# Reading the edits to a minibinder for a GyrI-like protein

The target is a GyrI-like small molecule binding domain protein from Pseudomonadota, and its sequence here may cover just one domain.

Target sequence: MELHTTAPVTVLRRSHRLSLDAVGTQAAQAYADLHAEAQARGLTVNGPPIFATRGLPQEAHTPFDLDFCLPVSGTDLSMLPALRCARRVYEGPLCDLFRHGYQPLLHAMAEAGLRASGDSREVYHVWHGPDAPNNRIEIQIGIVE

The starting binder, 75 residues long: MSIPRRGWALAFLFIYLAAQELGFSKHEIEMITEIANDIDDGMSLEDAIRRHSPRLTEEEARRIRDLIKRYLGLD

Computed backbone of the complex, before any changes:
């Protein structure tokens, strides 16, 4: 676990209210659209995809807010704000993301007495599909100070 | 109906955060994490709870079951 304050990032974004069952399908469409928009506007993509969640749904079928963000160079664009967080990099297939990504991070946060803010992010540094053993995903859980 | 595999890590994060917000004890949250791992490995919710039942009161098991069902979309 590492404590960190992320820098603000200039992004193109697609904001959705989604239930958990829609995330994968909506992500693929959102990033296709985001890349097409960047190309059409002549913007340079300068960082990895970022999923940004805000708030906590009450159940699986209740929508929550999720932003699909694509970092780009440019001015007068949306900003993904700074986040004070506890973070961990996970490498592996998606099926182990909780056990070997989230769980060690949440455990370390509990041991340090840190309280989650309700905001979180996943940064997809390397992505080769859900079963790839070499994905690299950074988990960022916002903290209350 | 349960959510697809793509959403499970986020669902488990939400279960953990909800348990903290609702005032579940440290013991209950530890048990939730172990039960979540069993489910992630393919065990049914009921079998996972049964596996851990010696370490749970009936009320704890009920609260944990209800919370996990709510976030995984189980009936």
């Amino acid at each position: 676990m590492e404590l960190h304050t992320t820098a603000p990032v200039t992004v193109l974004r697609r904001s959705h209210r989604l239930s958990l069952d829609a995330v994968g399908t909506q992500a693929a469409q959102a990033y296709a659209d985001l890349h097409a928009e960047a190309q059409a506007r002549g913007l340079t993509v300068n960082g990895p995809p970022i999923f940004a969640t805000r708030g906590l749904p009450q159940e699986a079928h209740t929508p929550f807010d999720l932003d699909f963000c694509l970092p780009v160079s440019g001015t007068d664009l949306s900003m993904l704000p700074a986040l004070r967080c506890a973070r961990r990099v996970y490498e592996g297939p998606l099926c182990d993301l909780f056990r070997h990504g989230y769980q060690p991070l949440l455990h370390a946060m509990a041991e340090a007495g840190l309280r989650a803010s309700g905001d979180s992010r996943e940064v997809y540094h390397v992505w080769h599909g859900p079963d790839a053993p070499n994905n690299r995903i950074e988990i960022q859980i916002g903290i209350v100070e | 109906m349960s959510i697809p595999r793509r959403g499970w890590a986020l669902a488990f994060l939400f279960i953990y955060l909800a348990a903290q917000e609702l005032g579940f004890s440290k013991h209950e949250i530890e048990m939730i994490t172990e039960i979540a791992n069993d489910i992630d490995d393919g065990m049914s919710l009921e079998d996972a709870i049964r596996r851990h039942s010696p370490r749970l009161t009936e009320e704890e098991a009920r609260r944990i079951r209800d919370l996990i069902k709510r976030y995984l979309g189980l009936d």

The target's site combines a helical stretch bearing F98, R99, Y102, Q103 and L106, strand residues T53, F64 and S120, and loops around L20, L56–A60 and C95. The binder lays its first helix across this surface, while its second helix meets target F98, R99 and Q103 and its fourth reaches the P57–A60 loop.

All structures and binding outcomes here come from computation, not from measurement. Each mutant is made from the working design, meaning the best so far, and is compared with it. Edits always refer to binder positions.

## 1. E21L/R70M

What happens when charged residues in helices 1 and 4 both become hydrophobic?

Result: The mutant is predicted to bind worse and is dropped. Binder E21 has no lasting contact, whereas leucine reaches target L56. Binder R70 lies along target Q58 and E59 and makes a backbone-to-backbone hydrogen bond with A60; methionine loses these and rests against A60 and H61. Binder Y71 gains contact with target A60 but loses its hydrogen bond to the P57 backbone, and binder F14 leaves target L56. The disturbed grip on this loop may be the cost, but neither edit can be singled out.

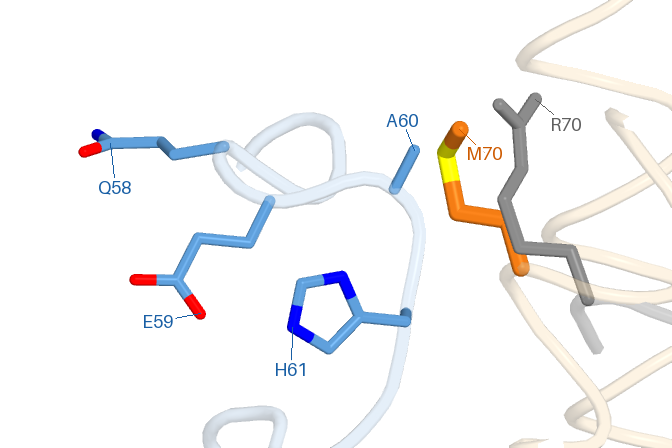
R70M beside target Q58, E59, A60 and H61, with the old side chain in gray, the new one in orange and target residues in blue. Here and below, any dashes link polar atoms that lie close in one sampled model; the description keeps to bonds found in a majority of the models.

## 2. M1Q

Does a polar residue at the binder's N-terminus matter?

Result: Predicted binding is about the same, so the working design stands. Neither methionine nor glutamine keeps steady contact with the target from this loop position.

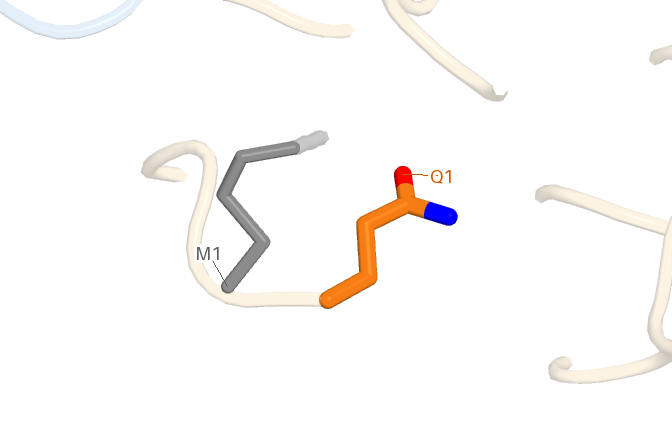
M1Q, with the old binder overlaid on the new pose and no target residue near enough to draw.

## 3. R70L

How does leucine compare with arginine at this position in helix 4?

Result: The calculation finds little difference, and R70 stays. Like methionine, leucine gives up target Q58, E59 and the A60 backbone hydrogen bond, settling against A60 and H61. That exchange appears tolerable, which casts some suspicion on E21L in mutant 1, although leucine is an imperfect stand-in for methionine.

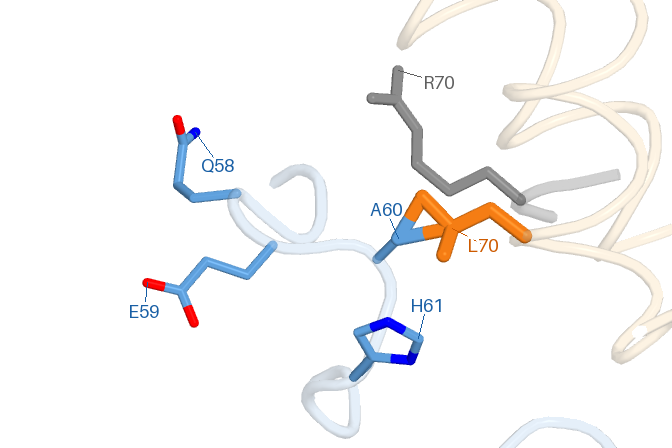
R70L with target Q58, E59, A60 and H61.

## 4. M1L

What does a branched hydrophobic residue do at the N-terminus?

Result: The predicted stability of the complex is essentially unchanged, and the edit is not kept. Leucine, like methionine and glutamine, finds no regular partner on the target.

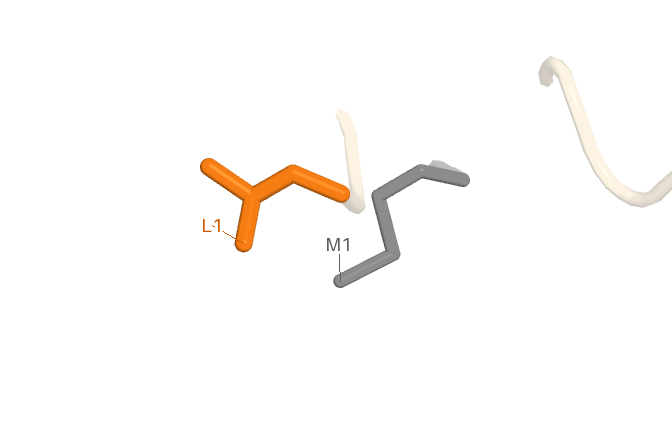
M1L, with the old binder superimposed on the new pose and no target residue within drawing range.

## 5. L13K

What follows when a leucine on the contact face of helix 1 becomes lysine?

Result: L13K is predicted to stabilize the complex and enters the working design. The leucine touches target Y102 and L106. Lysine keeps Y102 and adds a hydrogen bond to target S120, while binder L17 shifts from target L56 to L106. Lysine plausibly fits because its slim carbon chain can lie against the aromatic ring while its amino group reaches a polar partner.

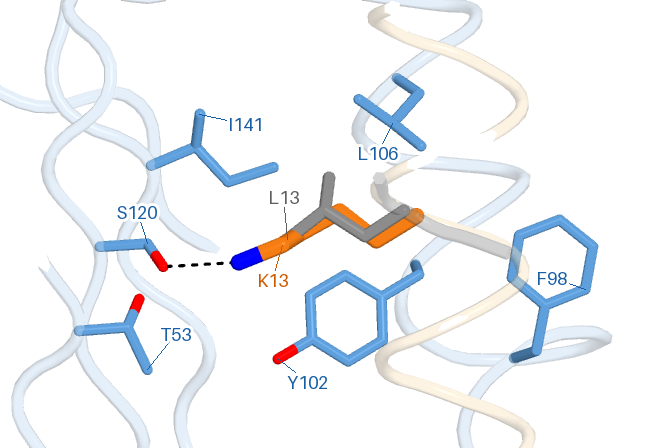
L13K among target T53, F98, Y102, L106, S120 and I141.

## 6. R6E/D40N

What comes of reversing a charge early in helix 1 and neutralizing one in helix 2?

Result: This mutant is predicted to bind far better, and both edits are carried forward. In the working design, binder R6 touches target G24; glutamate keeps that contact and adds L94. Binder D40 only grazes target C95, whereas asparagine hydrogen-bonds to its backbone. Binder L17 also regains target L56.

Asparagine's amide can donate a hydrogen bond, which a charged aspartate cannot, and that may contribute. The contacts say little about why the reversal at position 6 might help, and the gain belongs to the pair.

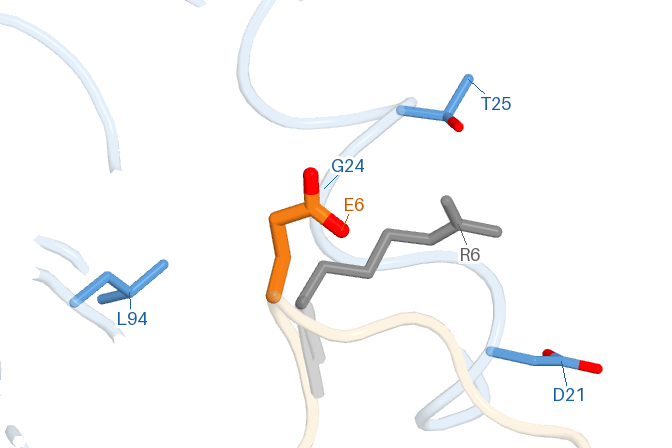
R6E near target D21, G24, T25 and L94.

## 7. A36L

How does a larger hydrophobic side chain fare at this position in helix 2?

Result: The calculation favors A36L, which joins the working design. Alanine scarcely reaches target F98, but leucine sits against it, and binder L10 gains contact with target T53. The likely benefit is fuller burial of the F98 ring, which binder A9 and F12 also touch.

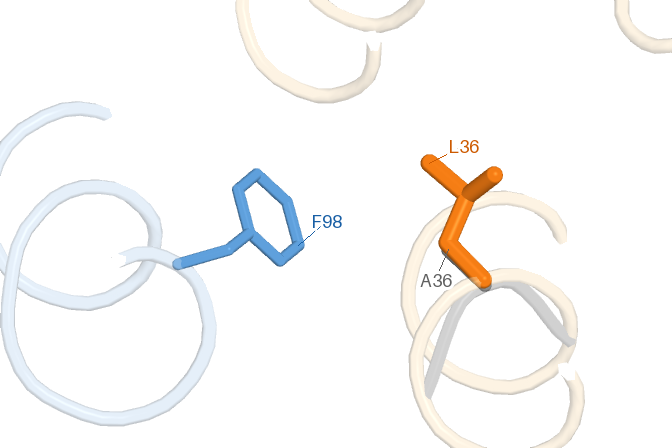
A36L next to target F98.

## 8. Y71R

What if the tyrosine near the end of helix 4 becomes arginine?

Result: The mutant is predicted to bind about as well, and Y71 remains. Tyrosine spreads over target P57, Q58 and E59 and hydrogen-bonds to the Q58 backbone. Arginine concentrates on Q58, keeping that bond and forming another with the same residue. The added polar contact may offset the lost packing.

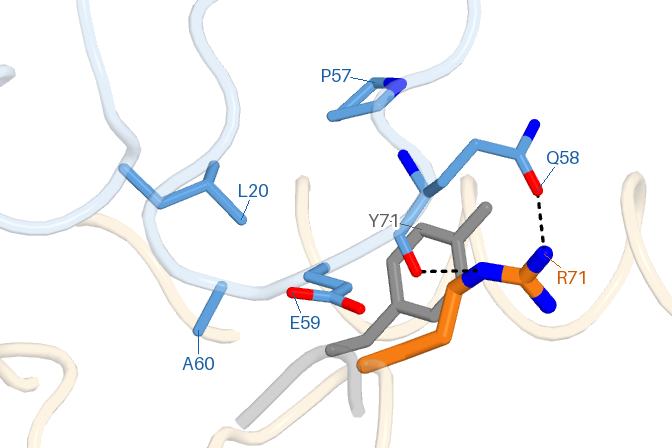
Y71R with target L20, P57, Q58, E59 and A60.

## 9. K13R/L72I

What do two conservative edits, in helices 1 and 4, do together?

Result: They are predicted to destabilize the complex greatly, and neither is kept. Like lysine, binder R13 contacts target Y102 and hydrogen-bonds to S120. It also bonds to target T53, while binder L10 loses its contact there. At binder position 72, a marginal touch on target A60 disappears.

The broad guanidinium group may crowd the space near L10, though isoleucine could also unsettle helix 4. This mutant alone cannot separate the two.

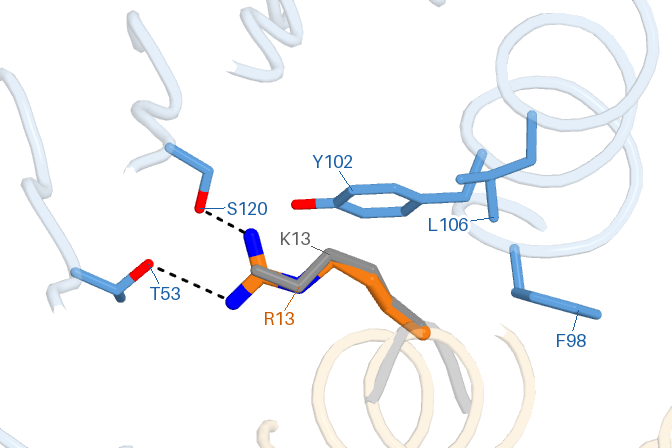
K13R with target T53, F98, Y102, L106 and S120.

## 10. E21Y

How does an aromatic ring compare with glutamate at this position in helix 1?

Result: E21Y is disfavored by the calculation and is set aside. In the current working design, the glutamate just brushes target R115; tyrosine instead leans on target Q58. Binder Y71 loses target Q58 and E59, and binder R70 trades its backbone hydrogen bond with target A60 for simple contact. Binder K13 gains a hydrogen bond to target T53. The ring may compete with helix 4 for the loop, and any attraction between glutamate and R115 is forfeited.

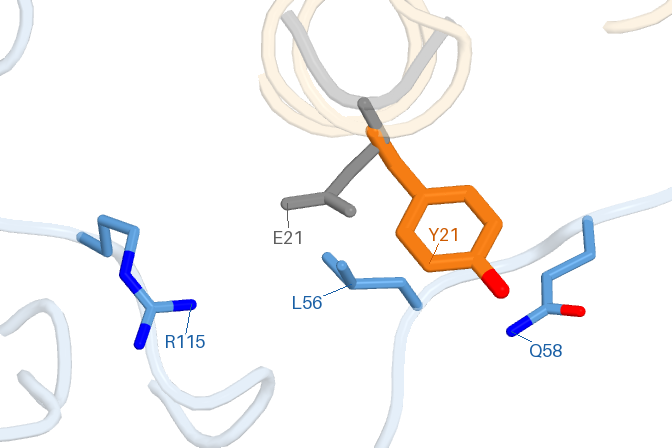
E21Y near target L56, Q58 and R115.

## 11. Y16E

What is the effect of replacing the tyrosine in helix 1 with glutamate?

Result: Predicted binding is far worse, so Y16 is retained. Tyrosine rests on target L106. Glutamate touches both L106 and F98, while binder E6 loses target G24. Those hydrophobic neighbors offer a carboxylate no compensation for shedding water, which probably explains the penalty. Touching more of the target need not help when the chemistry is mismatched.

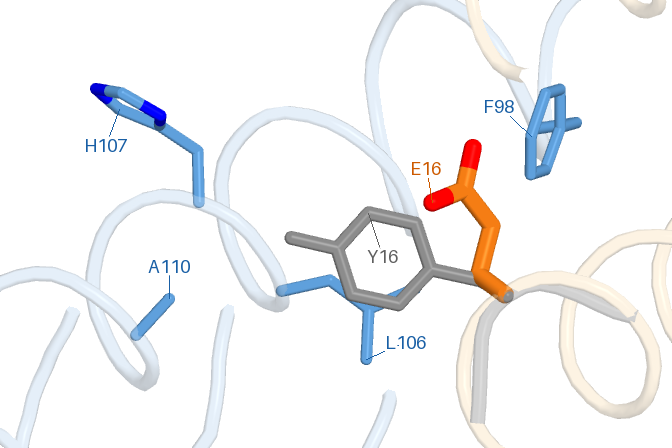
Y16E with target F98, L106, H107 and A110.

## 12. L10D

What happens when this leucine in helix 1 gives way to aspartate?

Result: L10D is predicted to destabilize the complex and is discarded. Leucine nestles among target L20, T53 and F64. Aspartate loses those contacts and puts its negative charge near target E122, and binder A11 also loses target L20. Lost hydrophobic packing and charge repulsion probably both contribute.

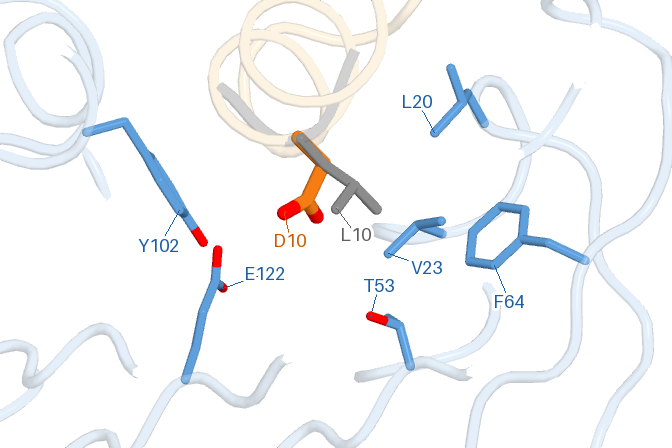
L10D amid target L20, V23, T53, F64, Y102 and E122.

## 13. N40L

How does leucine compare with the similarly sized asparagine in helix 2?

Result: The mutant is predicted to bind worse, and N40 stays. Leucine lies against target R99 but cannot make asparagine's hydrogen bond to the target's C95 backbone. This single edit supports the idea that the bond is useful, without revealing how much of mutant 6's gain it supplies.

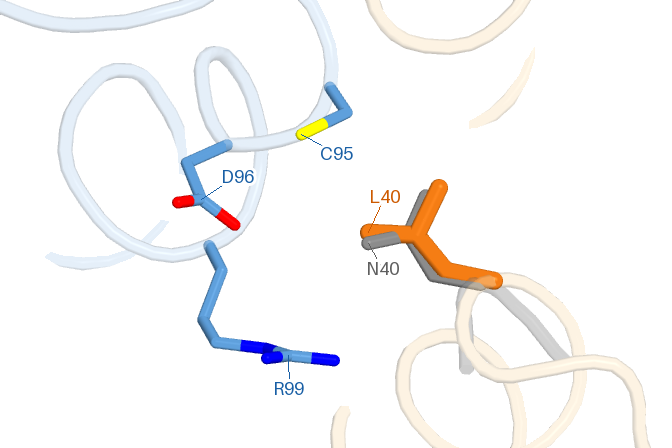
N40L beside target C95, D96 and R99.

## 14. K13R/N40L

What does arginine at position 13 do alongside leucine at position 40?

Result: The calculation strongly disfavors the pair, and the working design is unchanged. Binder L40 loses the hydrogen bond to target C95 and only skims C95, F98 and R99. Binder R13 again touches target Y102 and bonds to T53 and S120, while binder L10 loses target T53 and binder L17 loses target L56.

The drop exceeds that of N40L alone, suggesting that K13R carries its own cost. Both arginine mutants lose the contact between L10 and T53, consistent with crowding. Positive charge and a bond to S120 do not seem sufficient; shape probably matters too.

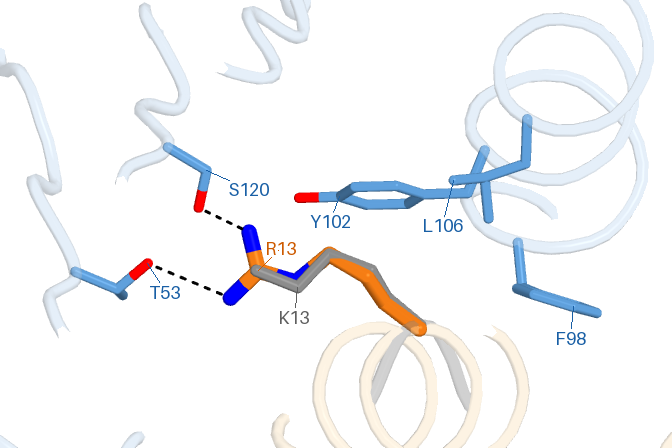
K13R, in the mutant also carrying N40L, with target T53, F98, Y102, L106 and S120.

## 15. F12L

What changes when this phenylalanine in helix 1 becomes a smaller, aliphatic residue?

Result: F12L is predicted to weaken binding and is not adopted. Both side chains touch target F98, and binder R5 even gains a salt bridge to target D131, so the contacts alone do not explain the drop. The larger, flat ring may simply fit F98 better.

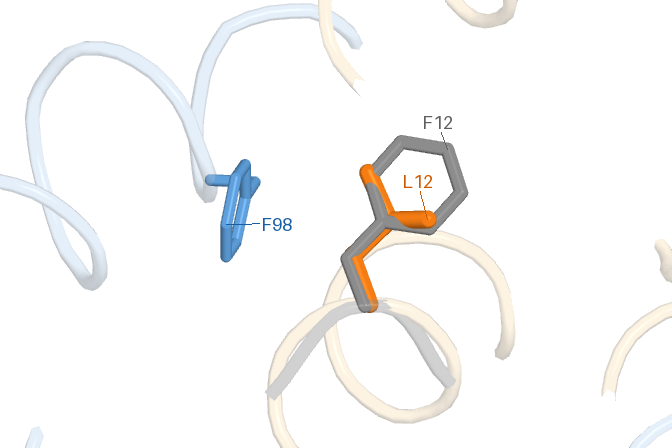
F12L against target F98.

## 16. E21W

How does tryptophan fare in place of the glutamate in helix 1?

Result: Binding is predicted to be worse, and E21 remains. Tryptophan exchanges the faint contact with target R115 for packing against Q58, and binder I3 gains target D21. Helix 4 keeps its contacts, so competition for the loop cannot be a general explanation. Every mutant with leucine, tyrosine or tryptophan here loses the carboxylate, which may suit this position near R115 better than a hydrophobic group.

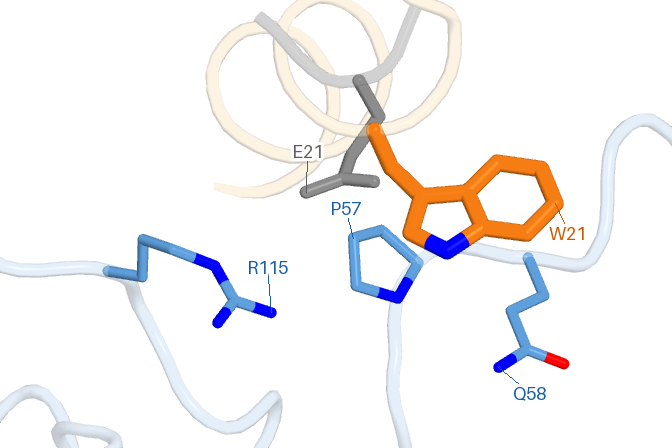
E21W near target P57, Q58 and R115.

## The final design

The best design carries R6E/L13K/A36L/D40N. It is predicted to bind far better than the start, and its interface is modelled with confidence.

Final sequence: MSIPREGWALAFKFIYLAAQELGFSKHEIEMITEILNDINDGMSLEDAIRRHSPRLTEEEARRIRDLIKRYLGLD

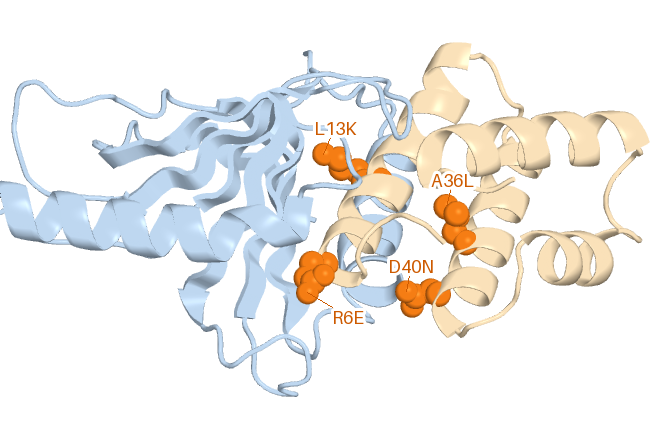
The whole final complex, with the target in pale blue, the binder in pale orange and the side chains that differ from the start as orange spheres.

## What this target wants from a binder

The predictions favor a largely hydrophobic face on binder helix 1: leucine at 10 against target L20, T53 and F64, phenylalanine at 12 against F98, and tyrosine at 16 against L106. Leucine at 36 in helix 2 covers more of target F98. Binder A9, F14 and L17 complete this face in the model, though they are untested.

The favored polar residues are lysine at 13, reaching target S120, and asparagine at 40, bonding to the target's C95 backbone. Glutamate at 6 is supported only in combination with N40. The modelled hydrogen bond from binder N37 to target Q103 and salt bridge from binder D41 to target R99 persist from start to finish, also untested. Binder positions 1, 70 and 71 tolerate the single edits tried.

The calculations argue against acidic residues at 10 or 16, leucine at 12 or 40, large aromatic replacements for E21 and, on the evidence of paired edits, arginine at 13.